Interface mutations in a minibinder against an ElaB/YqjD/DUF883 family protein

The target is a membrane-anchored ribosome-binding protein of the ElaB/YqjD/DUF883 family from Alcaligenaceae.

Target sequence: MADEHLSDAFIRSLYARVVQMEKDTTSNAEATARNTASIEAIRQNTQDIVDTFQALSGGFKVLQGLGRVAKPLAYVVGLGTAIITAYSAWRGIK

Starting binder: SHEVIEALVTAIGSTAGSMMNQQAAANRELLEELREARRRLREFMRENGGGGEAAQSLFRRLVRLIDKLERADRAGTTAFERTLEALAELAAQ

Computed backbone of the complex, before any changes:
């Protein structure tokens, strides 16, 4: 009788703790899945950046072979810088 | 151009790393609690002839929770490692 009472108390206490840990596990697993999806999106965007840079590098090598590399590259860099600068100023004002 | 790419890679890697470290720490703490509860319940079951249906059901529930969280954590680690590989390729150009 006393052993059954102590066993019931142990199981009830552990059950309450497991119910709380189940909520925490579900929350953590869902947060982990969201982080994983964000990390995979970062990887995919990084691969796109790598692909773009390789395409630019290939074009750069062809232009180099034709002796026309400086002006196209400077124009791309200048436009990119101007766009970034204008966007940054616009956001800073607002 | 090389300095811009390295700065971008560093920023992306730092962001992804911070996300992984925060989540891994939370998961490690919870896994330790789950494993402790599983250990205590296993000990109870050994001392009490299997502990009955309630104890066995609770034990299986703990095993499933541990597996669920471990799988989620491993998937995140794998995604992070693949992202680091992609960043390393970018930095090498």
């Amino acid at each position: 009788m006393a052993d059954e009472h102590l066993s019931d108390a142990f199981i009830r206490s552990l059950y309450a703790r497991v119910v709380q840990m189940e909520k925490d596990t579900t929350s953590n697993a869902e947060a982990t899945a969201r982080n994983t999806a964000s990390i995979e999106a970062i990887r995919q965007n990084t691969q796109d950046i790598v692909d773009t840079f390789q395409a630019l590098s290939g074009g750069f090598k062809v232009l180099q072979g034709l002796g026309r590399v400086a002006k196209p590259l400077a124009y791309v860099v200048g436009l990119g810088t101007a766009i970034i600068t204008a966007y940054s100023a616009w956001r800073g004002i607002k | 151009s090389h300095e811009v790419i390295e700065a971008l890679v560093t920023a992306i890697g730092s962001t992804a790393g911070s996300m992984m470290n925060q989540q891994a720490a939370a998961n490690r703490e919870l896994l330790e609690e789950l494993r402790e509860a599983r250990r205590r319940l296993r000990e109870f079951m050994r001392e009490n002839g299997g502990g009955g249906e309630a104890a066995q059901s609770l034990f299986r529930r703990l095993v499933r929770l541990i597996d669920k969280l471990e799988r989620a954590d491993r998937a995140g680690t794998t995604a992070f490692e693949r992202t680091l590989e992609a960043l390393a390729e970018l930095a090498a150009q």

All structures and binding outcomes come from computed models of the complex, not from measurements.

Trial 1 mutates binder leucine 69, which contacts target Asn28, to threonine. The variant comes out behind the starting design in the prediction, so the start remains the incumbent. Thr69 only grazes target Thr25 and Asn28, probably because it is too short to fill the space.

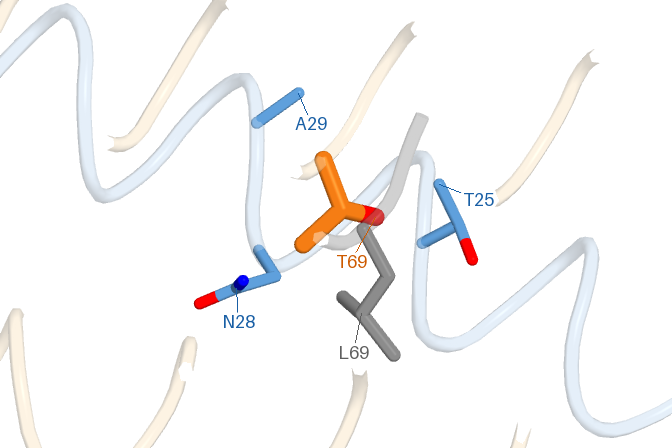
Leucine 69 to threonine near target Thr25, Asn28 and Ala29, with the old side chain gray, the new one orange and target residues blue. These views use one predicted model apiece and draw its polar contacts as dashes; the description keeps to bonds found in a majority of the models.

Trial 2 combines leucine 65 to arginine, alanine 72 to glutamine and glycine 76 to tyrosine. On the target, the leucine contacts Glu22 and Thr25, the alanine meets Ala29 and Thr32, and the glycine grazes Thr36. The predicted effect is strongly negative. No reliable complex emerges; three larger side chains may crowd the interface, but none can be blamed individually.

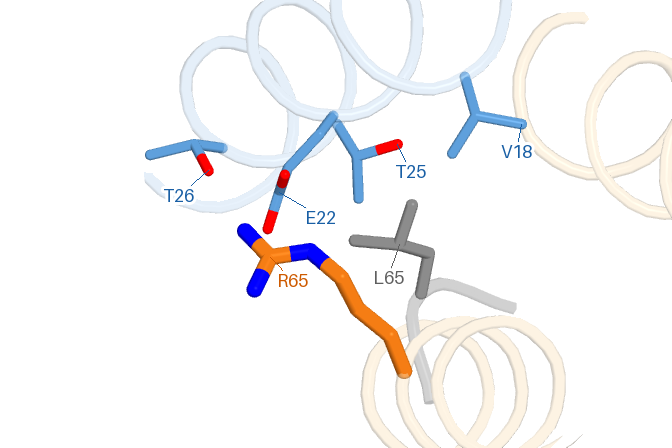
Leucine 65 to arginine, overlaid on the earlier pose, near target Glu22 and Thr25.

Trial 3 changes only leucine 65, which lies against target Glu22 and Thr25, to phenylalanine. This comes out far behind in the prediction. The binder cannot be placed with confidence, suggesting that side-chain shape matters here as well as hydrophobicity.

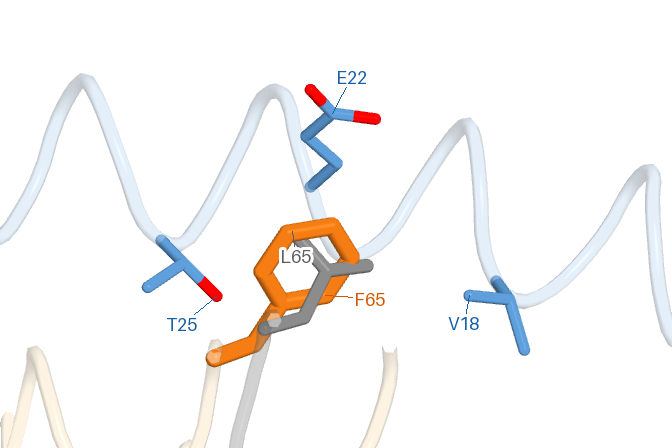
Leucine 65 to phenylalanine beside target Val18, Glu22 and Thr25.

Trial 4 mutates arginine 40, which sits close to target Arg17, to glutamate. The predicted effect is positive, and the variant becomes the incumbent. Glu40 forms a salt bridge with target Arg17, so the gain likely comes from turning repulsion into attraction.

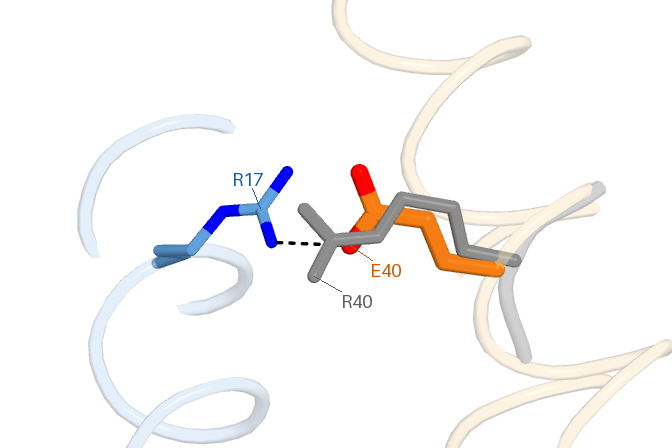
Arginine 40 to glutamate beside target Arg17, with the old binder overlaid on the new pose.

Trial 5 brings together alanine 37 to tryptophan, phenylalanine 44 to tryptophan and arginine 82 to phenylalanine. On the target, the alanine grazes Leu14, Arg17 and Met21, the phenylalanine rests on Ser7, Phe10 and Ile11, and the arginine lies near Arg43. The prediction puts the variant far behind the incumbent. Its binding arrangement is uncertain; the tryptophans may be too bulky, although the mutations are not separated.

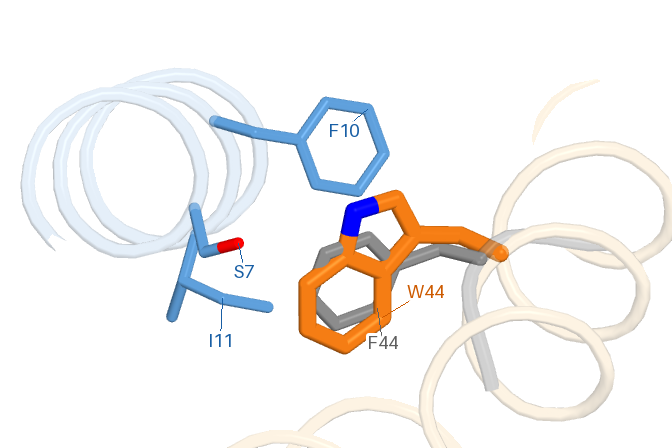
Phenylalanine 44 to tryptophan, overlaid on the earlier pose, near target Ser7, Phe10 and Ile11.

Trial 6 repeats leucine 69 to threonine, at the contact with target Asn28, now with Glu40 in the binder. The predicted effect is strongly negative. Thr69 again hardly reaches the target, and binder Gln23 loses its contact with target Ala31 and its hydrogen bond to Thr32. Leucine may therefore help seat more distant parts of the interface.

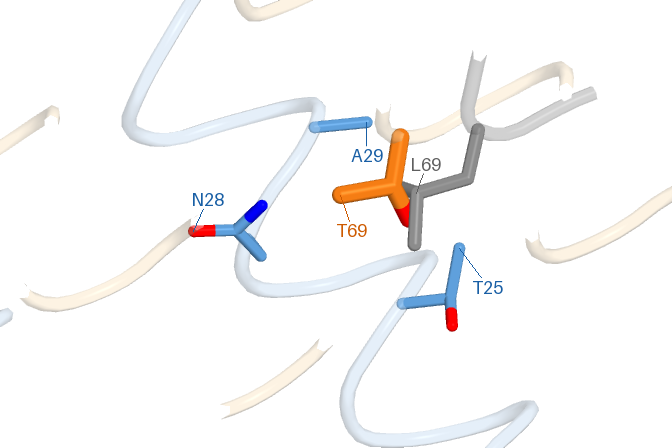
Leucine 69 to threonine beside target Thr25, Asn28 and Ala29.

Trial 7 mutates asparagine 27, which hydrogen bonds to target Asn28 and Thr32, to glutamine. The design falls far behind in the prediction. No dependable pose is found, plausibly because the extra methylene moves the amide out of register with its partners.

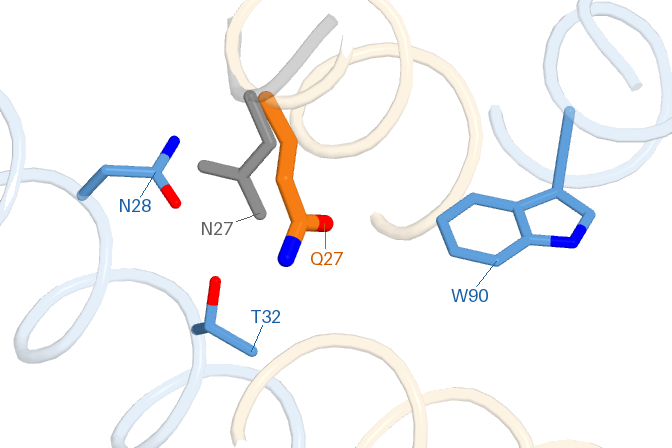
Asparagine 27 to glutamine, shown with target Asn28 and Thr32.

Trial 8 changes leucine 65, still against target Glu22 and Thr25, to lysine. A large negative effect is predicted, and the binder's placement becomes uncertain. Although lysine could pair with target Glu22, leucine's compact nonpolar packing seems to matter more.

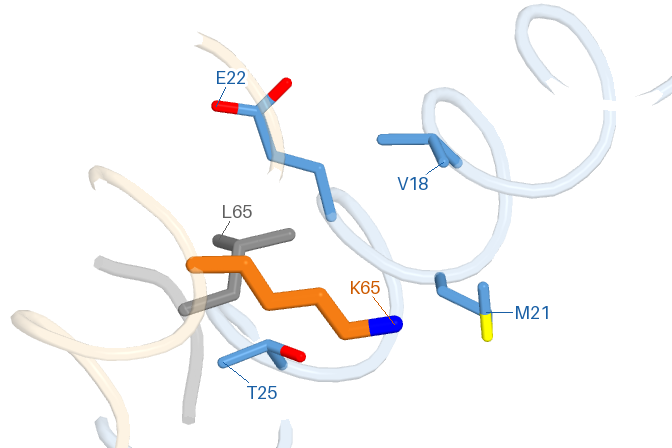
Leucine 65 to lysine, overlaid on the earlier pose, near target Glu22 and Thr25.

Trial 9 mutates glycine 76, in marginal contact with target Thr36, to leucine. The variant comes out ahead in the prediction and becomes the incumbent. Leu76 rests against target Thr32 and Asn35, while binder Met19 gains contacts with target Ser38 and Ile39. Leucine probably fills vacant space and may also steady the binder's second helix.

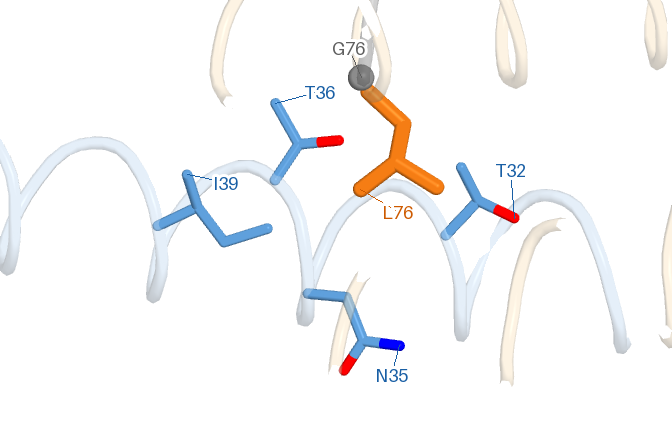
Glycine 76 to leucine near target Thr32, Asn35 and Thr36, with the old binder overlaid on the new pose.

Trial 10 changes alanine 79, which touches target Ile39, to methionine. The predicted effect is negative. Met79 reaches target Thr36, Ile39 and Glu40, but binder Thr83 loses its hydrogen bond to the backbone of target Ile39. The longer side chain may disturb the close fit of the helices.

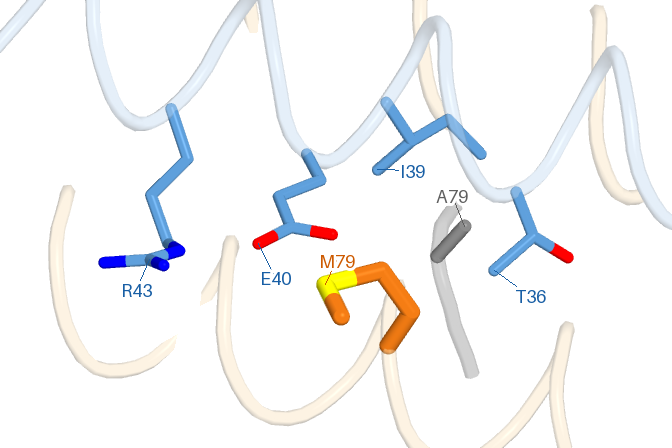
Alanine 79 to methionine among target Thr36, Ile39, Glu40 and Arg43.

Trial 11 mutates lysine 68, which skims target Thr25, Thr26 and Ala29, to valine. The prediction is essentially unchanged, and the incumbent stays. Val68 also only brushes target Thr25 and Ala29, consistent with a peripheral position.

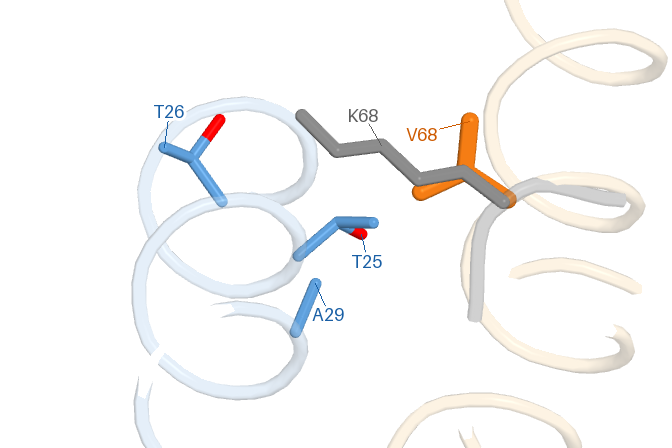
Lysine 68 to valine near target Thr25, Thr26 and Ala29.

Trial 12 changes glutamate 89, which hydrogen bonds to target Gln47 and contacts Val50, to methionine. The predicted effect is neutral, and the mutation is not kept. Met89 retains the contact with target Val50 but not the hydrogen bond, which suggests that the bond is dispensable.

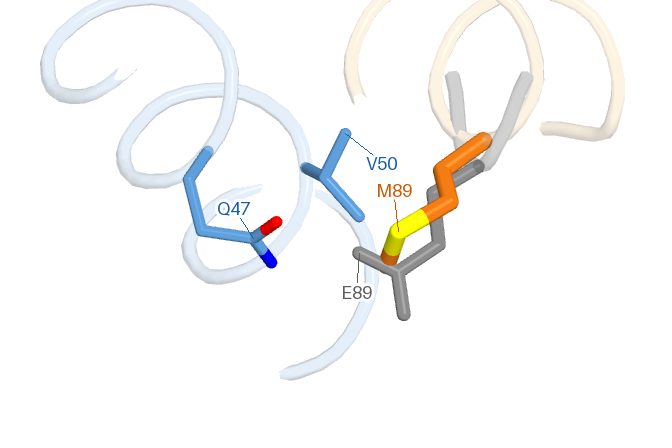
Glutamate 89 to methionine beside target Gln47 and Val50.

Trial 13 combines leucine 58 to valine, alanine 79 to arginine and alanine 86 to leucine. Binder Leu58 covers target Leu14, Tyr15 and Val18, and the alanines touch target Ile39 and Thr46, respectively. The combination comes out far behind in the prediction. Val58 loses target Tyr15, Leu86 shifts to target Arg43, and Arg79 forms a salt bridge with target Glu40 while approaching the like-charged Arg43. Binder Asn27 also loses its hydrogen bond to target Asn28. Lost packing, crowding and repulsion could all contribute.

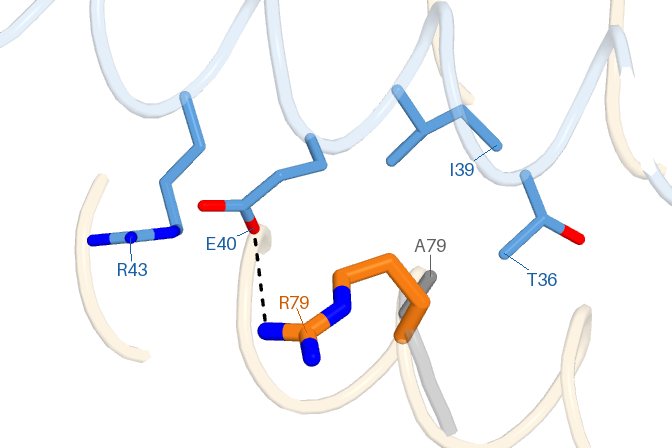
Alanine 79 to arginine near target Glu40 and Arg43, with the old binder overlaid on the new pose.

Trial 14 introduces methionine 20 to tyrosine, alanine 24 to arginine and alanine 86 to lysine. Met20 grazes target Ile39, Ala24 has no consistent partner, and Ala86 touches target Thr46. The variant comes out about level in the prediction and is not adopted. Tyr20 and Arg24 engage the target no more than their predecessors. Lys86 contacts target Arg43 and hydrogen bonds to Gln47, while binder Glu89 loses its own bond to that glutamine, so gains and losses may cancel.

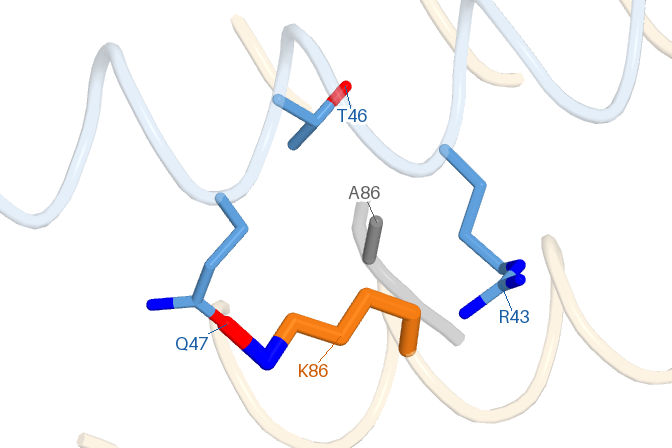
Alanine 86 to lysine beside target Arg43, Thr46 and Gln47.

Trial 15 mutates leucine 30, which lies against target Asp24, Thr25 and Asn28, to glutamine. No clear change is predicted, leaving the incumbent in place. Gln30 makes only light contact, perhaps offset by binder Leu69 settling against target Thr25 and Asn28 and binder Lys68 hydrogen bonding to target Thr26.

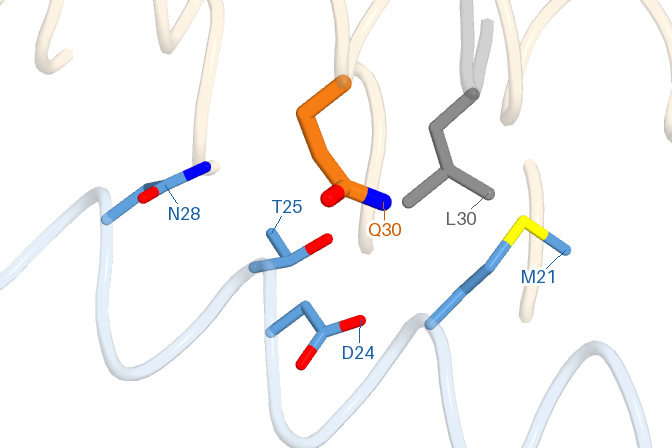
Leucine 30 to glutamine near target Met21, Asp24, Thr25 and Asn28.

Trial 16 combines methionine 19 to isoleucine, methionine 20 to tyrosine and glutamine 93 to leucine. Met19 contacts target Ser38 and Ile39, Met20 grazes target Ile39, and Gln93 touches target Phe53. The predicted effect is positive, and all three mutations enter the incumbent. Ile19 sits against target Asn35 and Ile39, Leu93 meets target Val50 and Phe53, and Tyr20 remains marginal. Better nonpolar packing is a plausible cause, but no mutation is isolated.

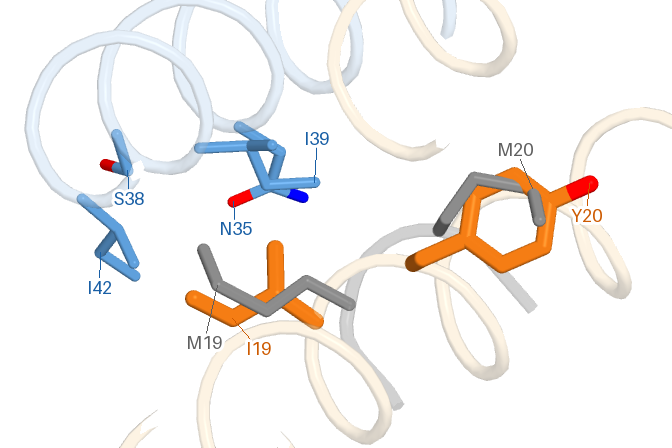
Methionine 19 to isoleucine and methionine 20 to tyrosine near target Asn35, Ser38, Ile39 and Ile42.

Trial 17 introduces leucine 65 to tyrosine, leucine 76 to tyrosine and alanine 86 to serine. Leu65 contacts target Glu22 and Thr25, Leu76 covers target Thr32, Asn35 and Thr36, and Ala86 touches target Thr46. The variant comes out behind in the prediction. These contacts persist, and Tyr65 and Ser86 add hydrogen bonds to target Glu22 and Gln47, respectively. However, binder Gln23 loses its hydrogen bond to target Thr32, possibly because the larger rings shift the fit.

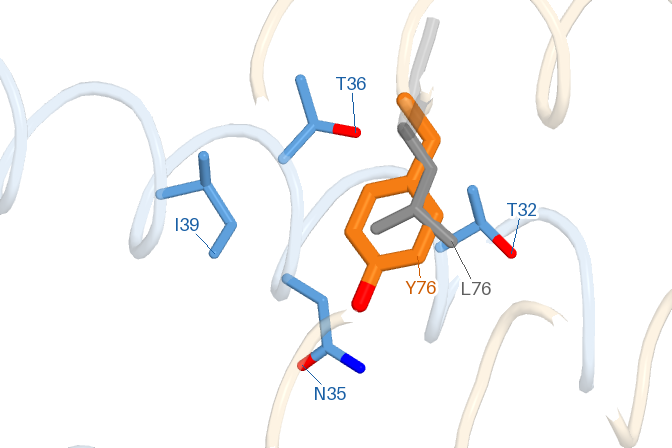
Leucine 76 to tyrosine near target Thr32, Asn35 and Thr36, with the old binder overlaid on the new pose.

Trial 18 mutates phenylalanine 44, which rests on target Ser7, Phe10 and Ile11, to tyrosine. The predicted effect is neutral, and the incumbent stays. Tyr44 keeps the same partners, suggesting that the ring supplies the packing and the hydroxyl adds little.

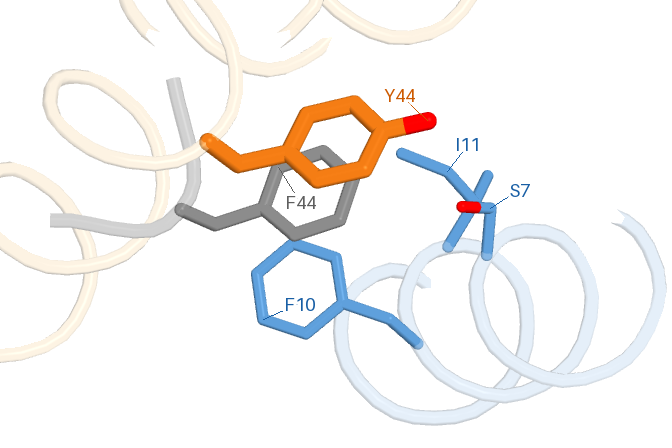
Phenylalanine 44 to tyrosine beside target Ser7, Phe10 and Ile11.

The best design is that of trial 16, which comes out far ahead of the start in the prediction. It carries arginine 40 to glutamate, glycine 76 to leucine, methionine 19 to isoleucine, methionine 20 to tyrosine and glutamine 93 to leucine.

Final binder: SHEVIEALVTAIGSTAGSIYNQQAAANRELLEELREARRELREFMRENGGGGEAAQSLFRRLVRLIDKLERADRALTTAFERTLEALAELAAL

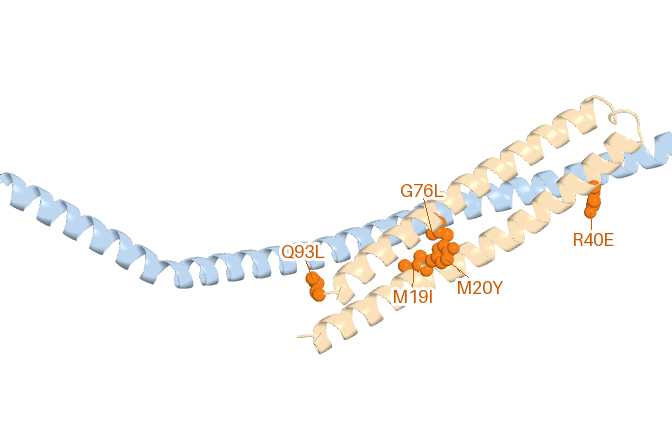
The final complex, with the target pale blue, the binder pale orange and side chains that differ from the start as orange spheres.

The predictions favor two binder helices that fit closely along the target's helical surface. They prefer an acidic residue at binder position 40, opposite target Arg17, and leucines at binder positions 65, 69 and 76, along the target stretch from Glu22 to Thr36. Binder Asn27 and Gln23 supply hydrogen bonds to target Asn28, Thr32 and Asn35 that appear worth preserving. Phenylalanine or tyrosine suits binder position 44 against target Phe10 and Ile11, while support for the nonpolar binder residues Ile19, Leu58 and Leu93 comes only from combined mutations.

The predictions disfavor glutamine at binder position 27, threonine at 69, long side chains at 79, and basic or aromatic replacements at 65. Positions 30, 68 and 89 tolerate the substitutions tried. Added bulk appears to help where it fills a gap, but not where it disturbs existing hydrogen bonds in the middle of the interface.